# A two-helix minibinder against ribosomal protein bL28

The binder covers a surface of bacterial large ribosomal subunit protein bL28 where strands lie beside a helix, bordered by loops. This patch mixes aromatic, aliphatic and charged side chains.

Target sequence: MARRCTITGKGPQSGNNVSHALNRTRRRFLPNIQDTSFYSETLERWVKIRVSARGMRTVEHKGGLDAFLADTAKTKLDPSLRALKAEIEKKKAETAA

Starting binder: SRLERIMEDEFRDLARHHLRAQEQFLREGGDSEEDIAEIMNIIRKIGRITMRRFKERMAAALAAQ

Computed backbone of the complex, before any changes:
């Protein structure tokens, strides 16, 4: 199963037959999906998510991870991010009271 | 206040640590310098937004006291 960007839902291209064999199989065939640490202002902690460069650009445009999750419907989110969105919404409700 | 500045400095240092670790990871993974630069630039922009919002949250919390 190819890894997918949790922000865009895009997976790597099929760089099939040499991807495991040598370090150079990590060449530019891959869509640069990687675990990136983001700080959640709401949770007050760093979270690590899989994201592509395009996904990171989307987060930047929205104004950060928390803003992106708040502005994006859960049905459009990767399932792994839906739990994070719910956690953030719960924390906001607790601190806004 | 002095506590706010200390907290800001510590947050900035930790953010810088994460940036260096991410860049090193990309270099060890064999990404081109062009790709690394693009990715790191985006991460830095997100970091600046995060720092700005962190400061805003601290100021709001103090104003509410």
């Amino acid at each position: 199963m190819a890894r997918r960007c949790t922000i865009t839902g895009k997976g790597p291209q099929s760089g099939n037959n040499v991807s495991h064999a040598l370090n150079r199989t990590r060449r530019r065939f891959l869509p640069n999906i990687q675990d990136t640490s983001f700080y959640s202002e709401t949770l007050e902690r760093w979270v690590k998510i899989r994201v592509s460069a395009r996904g990171m650009r989307t987060v930047e445009h929205k104004g950060g991870l928390d803003a992106f999750l708040a502005d994006t419907a859960k049905t459009k989110l990767d399932p792994s991010l839906r739990a994070l969105k719910a956690e953030i919404e719960k924390k906001k409700a607790e601190t806004a009271a | 206040s002095r506590l706010e500045r200390i907290m800001e400095d510590e947050f900035r240092d930790l953010a810088r640590h994460h940036l260096r670790a991410q860049e090193q990871f990309l270099r060890e993974g064999g990404d081109s310098e062009e790709d690394i630069a693009e990715i790191m630039n985006i991460i830095r922009k997100i970091g600046r937004i995060t720092m700005r919002r962190f400061k805003e949250r601290m100021a709001a919390a103090l104003a509410a006291q």

Every structure and every change in binding described here comes from computation, with nothing measured at the bench. Each design is built on, and compared with, the best one so far, called the template.

## Along the two helices

The first design swaps L to Q at position 14, in the binder's first helix, and predicted affinity holds level. Neither version can be placed reliably on the target, so there are no contacts to interpret. The template keeps leucine.

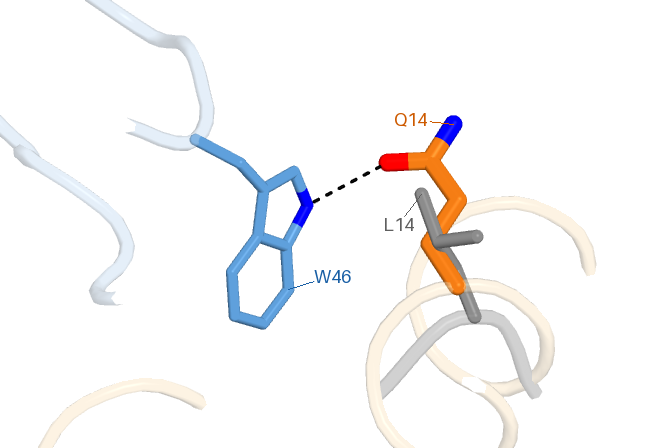
L to Q at binder position 14 near target W46, with the old side chain gray, the new one orange and target residues blue. Dashes in these pictures mark polar contacts in a single prediction; the text follows the consensus of the predictions, so the two can differ.

With R to K at position 53, in the second helix, the modelled interface improves. The binder now settles into a defined position, with its K53 against target E41 and hydrogen-bonded to the backbone of target G63. A side chain smaller than arginine may fit better here. This design becomes the template.

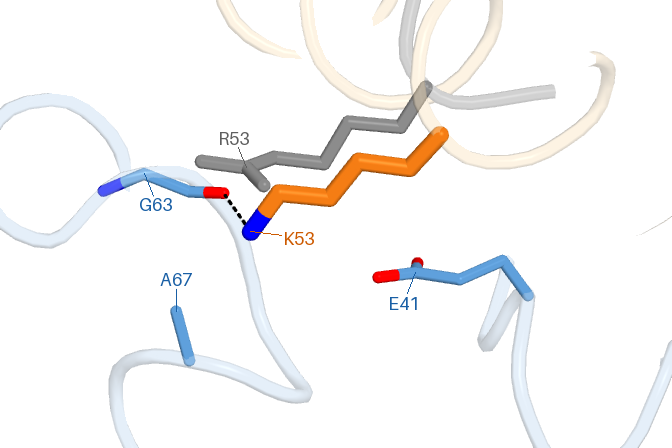
R to K at binder position 53, with target E41, G63 and A67.

Swapping L to N at position 26, late in the first helix, makes predicted affinity fall sharply. Leucine only grazes target Q34, which hardly explains why the binder's placement becomes uncertain. Asparagine's poor helix-forming tendency may contribute.

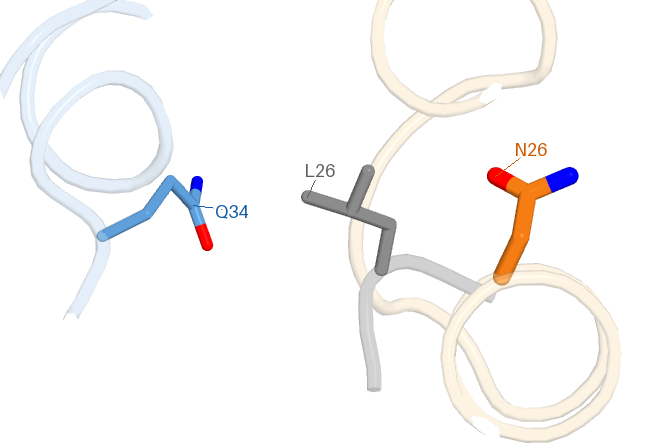
L to N at binder position 26 near target Q34, with the variant overlaid on the template's pose.

After H to M at position 18, the modelled interface deteriorates. Histidine rests against target S37 and W46 on the strands, whereas the methionine design has no dependable placement. A flat, polar ring plausibly suits this pairing of a hydroxyl and an aromatic group.

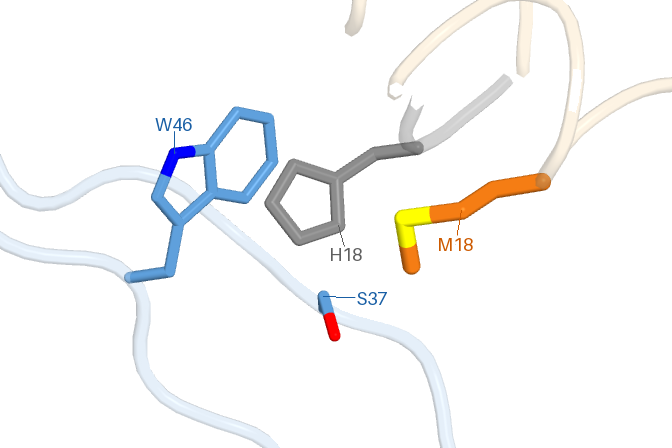
H to M at binder position 18, with target S37 and W46.

The next design has R to V at position 57, late in the second helix, and predicted affinity falls. Arginine reaches target loop residues E41 and T42; with valine, the binding mode is unresolved. Valine is probably too short, and offers the glutamate no complementary charge.

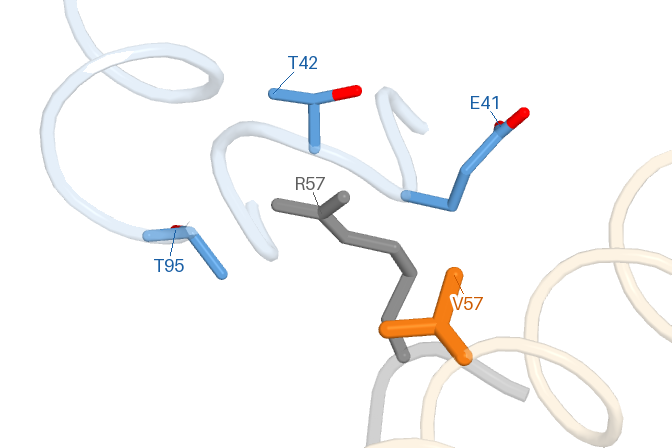
R to V at binder position 57, with target E41, T42 and T95.

Together, D to N at position 35 and I to E at position 49 make the modelled interface deteriorate badly, leaving no trustworthy arrangement. In the template, binder D35 forms a salt bridge with target R28 and binder I49 lies over target G63. Burying a charge against that glycine could be costly, but the swaps cannot be separated here.

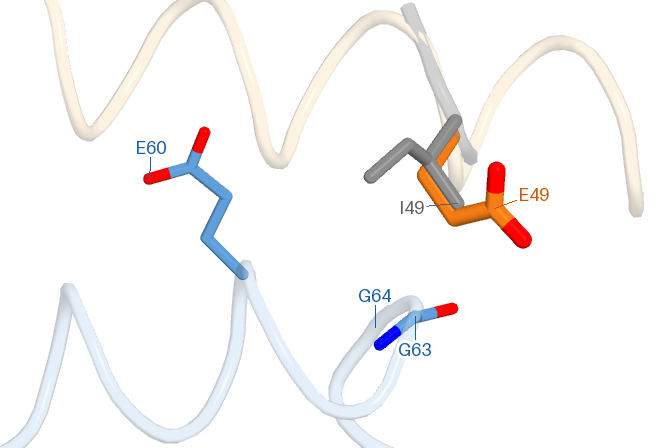
I to E at binder position 49, overlaid on the template's pose, with target E60, G63 and G64.

Pairing H to A at position 18 with I to V at position 42 brings a steep fall in predicted affinity. Binder H18 meets target S37 and W46, while binder I42 meets target M56 and R57. Trimming both presumably loosens each helix's grip, and the complex loses definition.

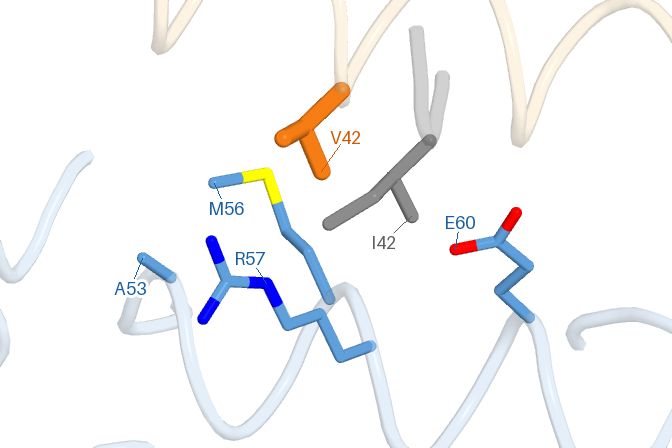
I to V at binder position 42, with target A53, M56, R57 and E60.

## The target's strands and the binder's loop

With L to H at position 26, predicted affinity falls and the binder's position becomes doubtful. Leucine's faint contact with target Q34 again explains little, though both polar replacements tried here are poorer helix formers.

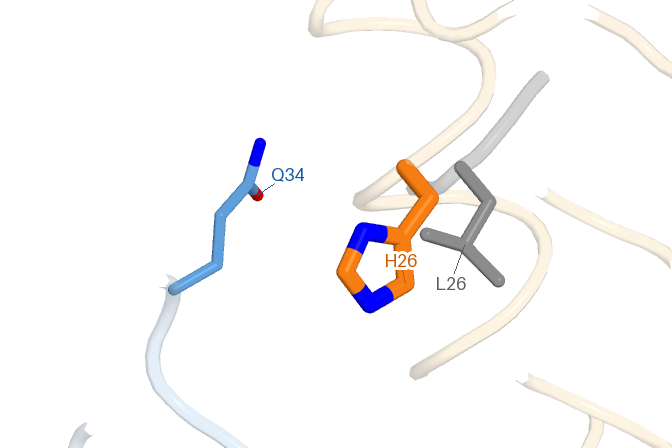
L to H at binder position 26, beside target Q34.

Swapping F to L at position 11, in the first helix, leaves the modelled interface much the same. Both side chains nestle against target Y39 and W46, suggesting that hydrophobic cover is enough without a ring. The template retains phenylalanine.

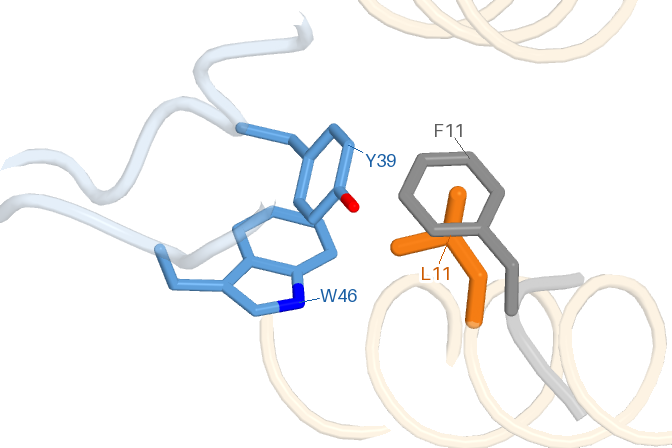
F to L at binder position 11, with target Y39 and W46.

When L to Q at position 14 joins D to R at position 31, in the binder's loop, predicted affinity rises. Binder Q14 keeps leucine's contact with target W46 and adds a hydrogen bond to it. Where aspartate merely brushes target Q34, the longer arginine leans on target N32 and hydrogen-bonds to both residues. Either swap may contribute, and both enter the template.

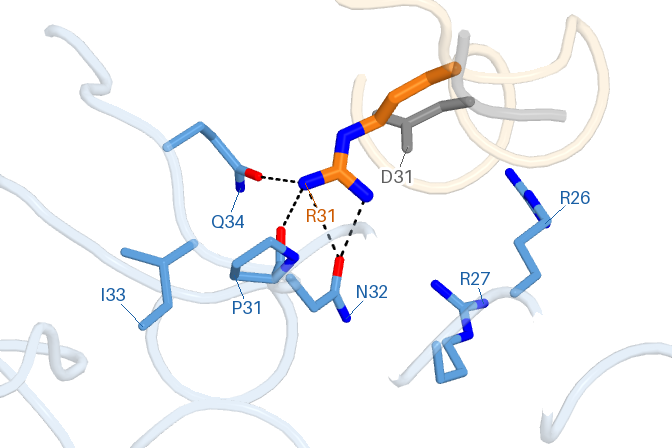
D to R at binder position 31, with target residues including N32, I33 and Q34.

## Around the target's helix

Combining F to L at position 11 with I to Y at position 49 makes the modelled interface deteriorate severely. Binder L11 preserves the contacts with target Y39 and W46. At binder position 49, contact shifts from target E60 and G63 to G63 and G64, and binder K53 loses its hydrogen bond to target G63. Since the leucine is neutral alone on an earlier template, tyrosine's bulk is the likelier cause.

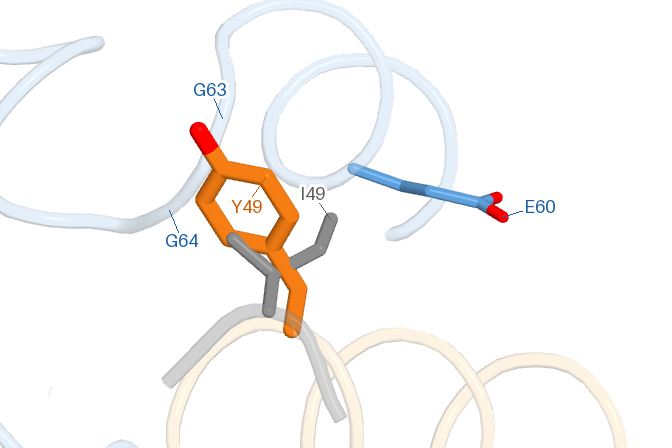
I to Y at binder position 49, with target E60, G63 and G64.

For Q to Y at position 22 plus K to Y at position 45, predicted affinity falls a long way. Binder Q22 hydrogen-bonds to the backbone of target D35, and binder K45 lies along target E60. With two tyrosines no clear docking emerges; either ring might crowd the interface.

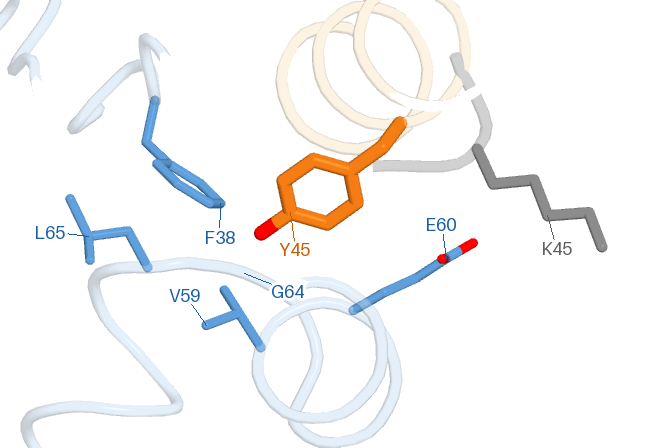
K to Y at binder position 45, with target F38, V59, E60, G64 and L65.

With D to P at position 35, early in the second helix, the modelled interface deteriorates greatly. Aspartate pairs with target R27 in this template, while the proline design cannot be positioned with confidence. Proline removes a polar side chain and restricts the backbone, which may distort the start of the helix.

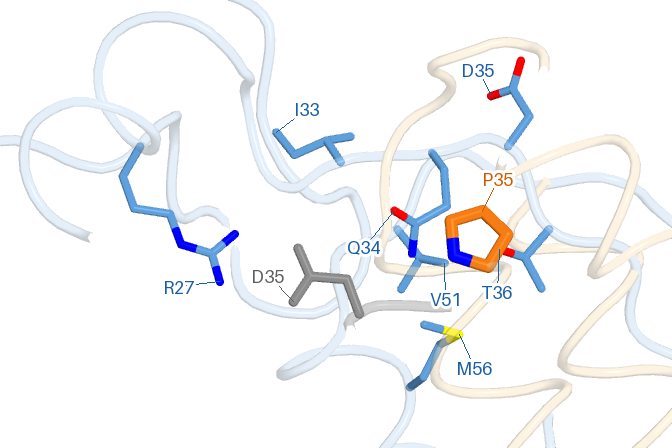
D to P at binder position 35, overlaid on the template's pose, with target residues including R27, I33 and Q34.

Swapping I to L at position 43, in the middle of the second helix, makes predicted affinity rise strongly. Both isomers touch target T36 and M56, so the contacts alone do not explain the gain. Leucine branches farther from the backbone and favors helices more, which may ease the fit. The template takes this swap.

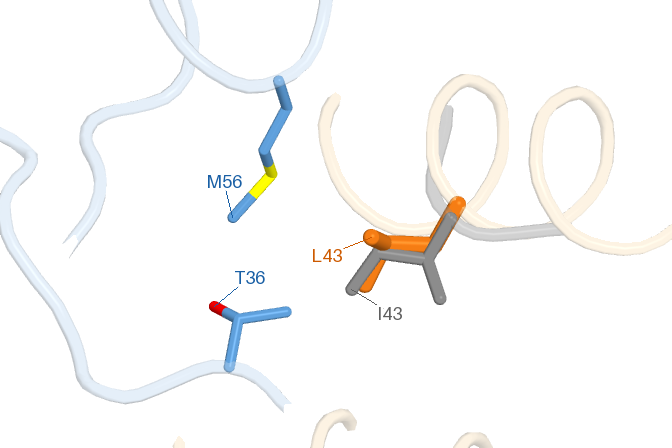
I to L at binder position 43, with target T36 and M56.

After I to Q at position 49, the modelled interface deteriorates. Glutamine still touches target E60 and G63 and adds hydrogen bonds to the backbone of target E60 and G64, but binder Q22 loses its packing against target T36. The new bonds may not repay the cost of taking an amide out of water.

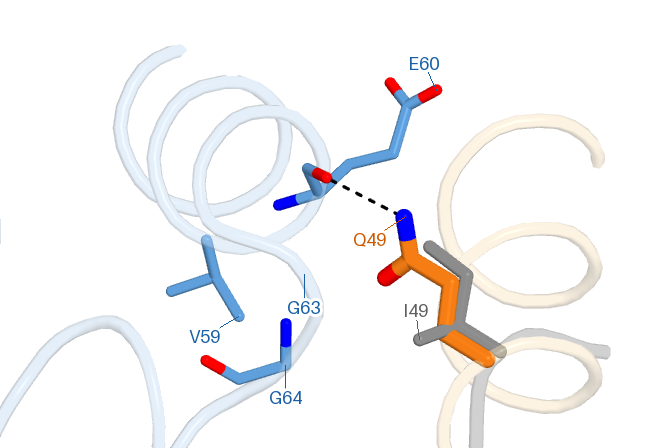
I to Q at binder position 49, with target V59, E60, G63 and G64.

## The target's flanking loops

A design with K to L at position 53 shows essentially unchanged predicted affinity. Leucine stays against target E41 but lacks lysine's salt bridge to it and its hydrogen bond to target G63. Those polar links therefore seem dispensable if the packing remains. Lysine stays in the template.

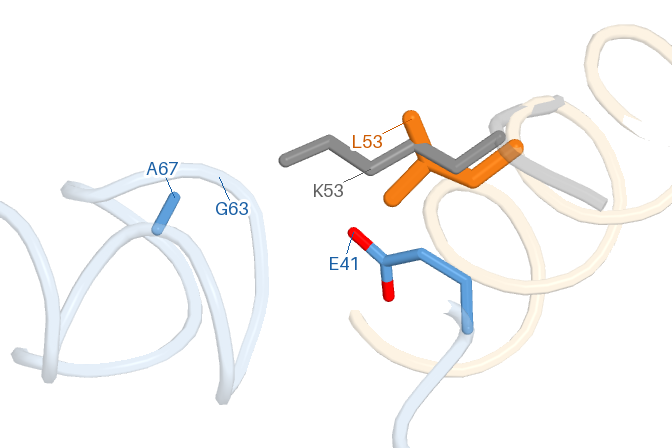
K to L at binder position 53, with target E41, G63 and A67.

With G to I at position 29 and D to N at position 35, the modelled interface improves. Neither original residue has a lasting target contact in this template, nor does the new isoleucine, but binder N35 hydrogen-bonds to target N32. Binder Q22 and R31 also gain hydrogen bonds to the backbone of target D35 and I33, respectively, and binder L26 closes onto target Q34. The pair may reseat this end of the binder, and both are carried forward.

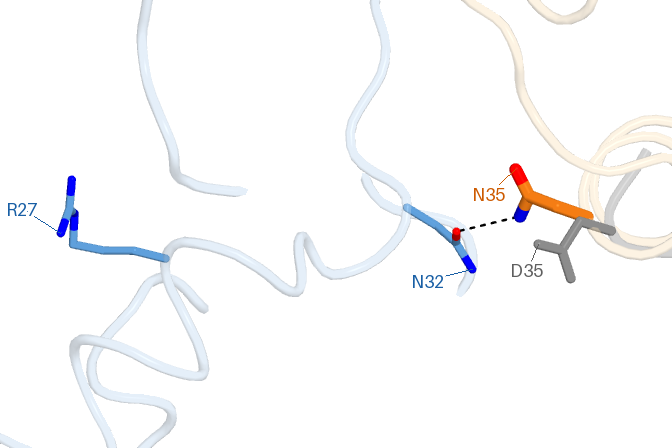
D to N at binder position 35, with target R27 and N32.

Swapping R to P at position 57 makes predicted affinity fall heavily. Arginine lies against target E41 and hydrogen-bonds to its backbone, whereas proline holds no persistent contact. Distant hydrogen bonds also vanish, from binder Q22 to target T36 and binder N35 to target N32, suggesting that a disrupted helix shifts the whole binder.

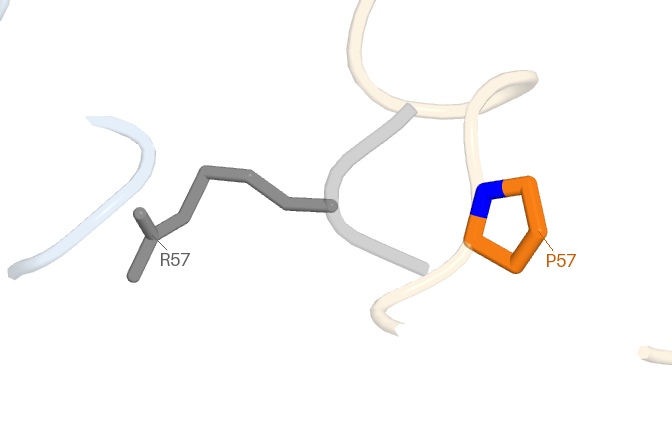
R to P at binder position 57, with the old binder overlaid on the new pose and no target residue near enough to draw.

## The whole interface

The best design carries Q14, I29, R31, N35, L43 and K53. Its interface is modelled with confidence, and its predicted affinity is far above that of the start.

Final binder: SRLERIMEDEFRDQARHHLRAQEQFLREIGRSEENIAEIMNILRKIGRITMRKFKERMAAALAAQ

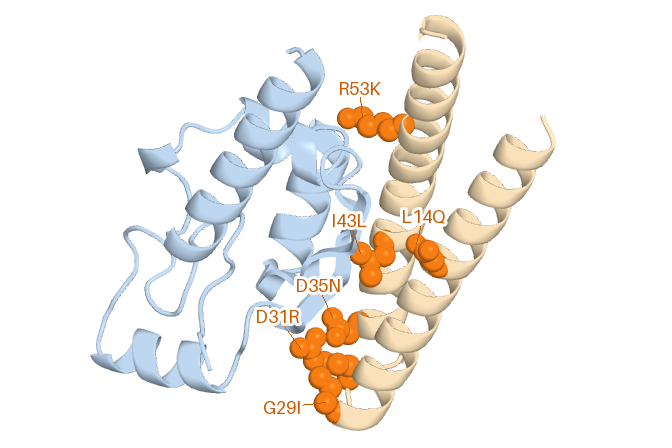
The final complex, with the target pale blue, the binder pale orange and side chains that differ from the start as orange spheres.

The predictions favor a hydrophobic center, with binder I39, I42, L43 and I46 gathered around target M56. Leucine is strongly preferred to isoleucine at binder position 43, while isoleucine fares best at 49, over target E60 and G63. Target Y39 and W46 want nonpolar cover from phenylalanine or leucine at binder position 11, with binder H18 beside the tryptophan and binder T50 and F54 against the tyrosine.

Around this center, the favored design has hydrogen-bonding side chains at binder positions 14, 22, 31 and 35. Near target E41, lysine or leucine serves at binder position 53, and arginine is preferred at 57. The predictions argue against proline at binder positions 35 and 57, polar replacements for binder L26, and tyrosines at 22 and 45 together. They also disfavor glutamine at binder position 49, and probably a negative charge or a bulky ring there too.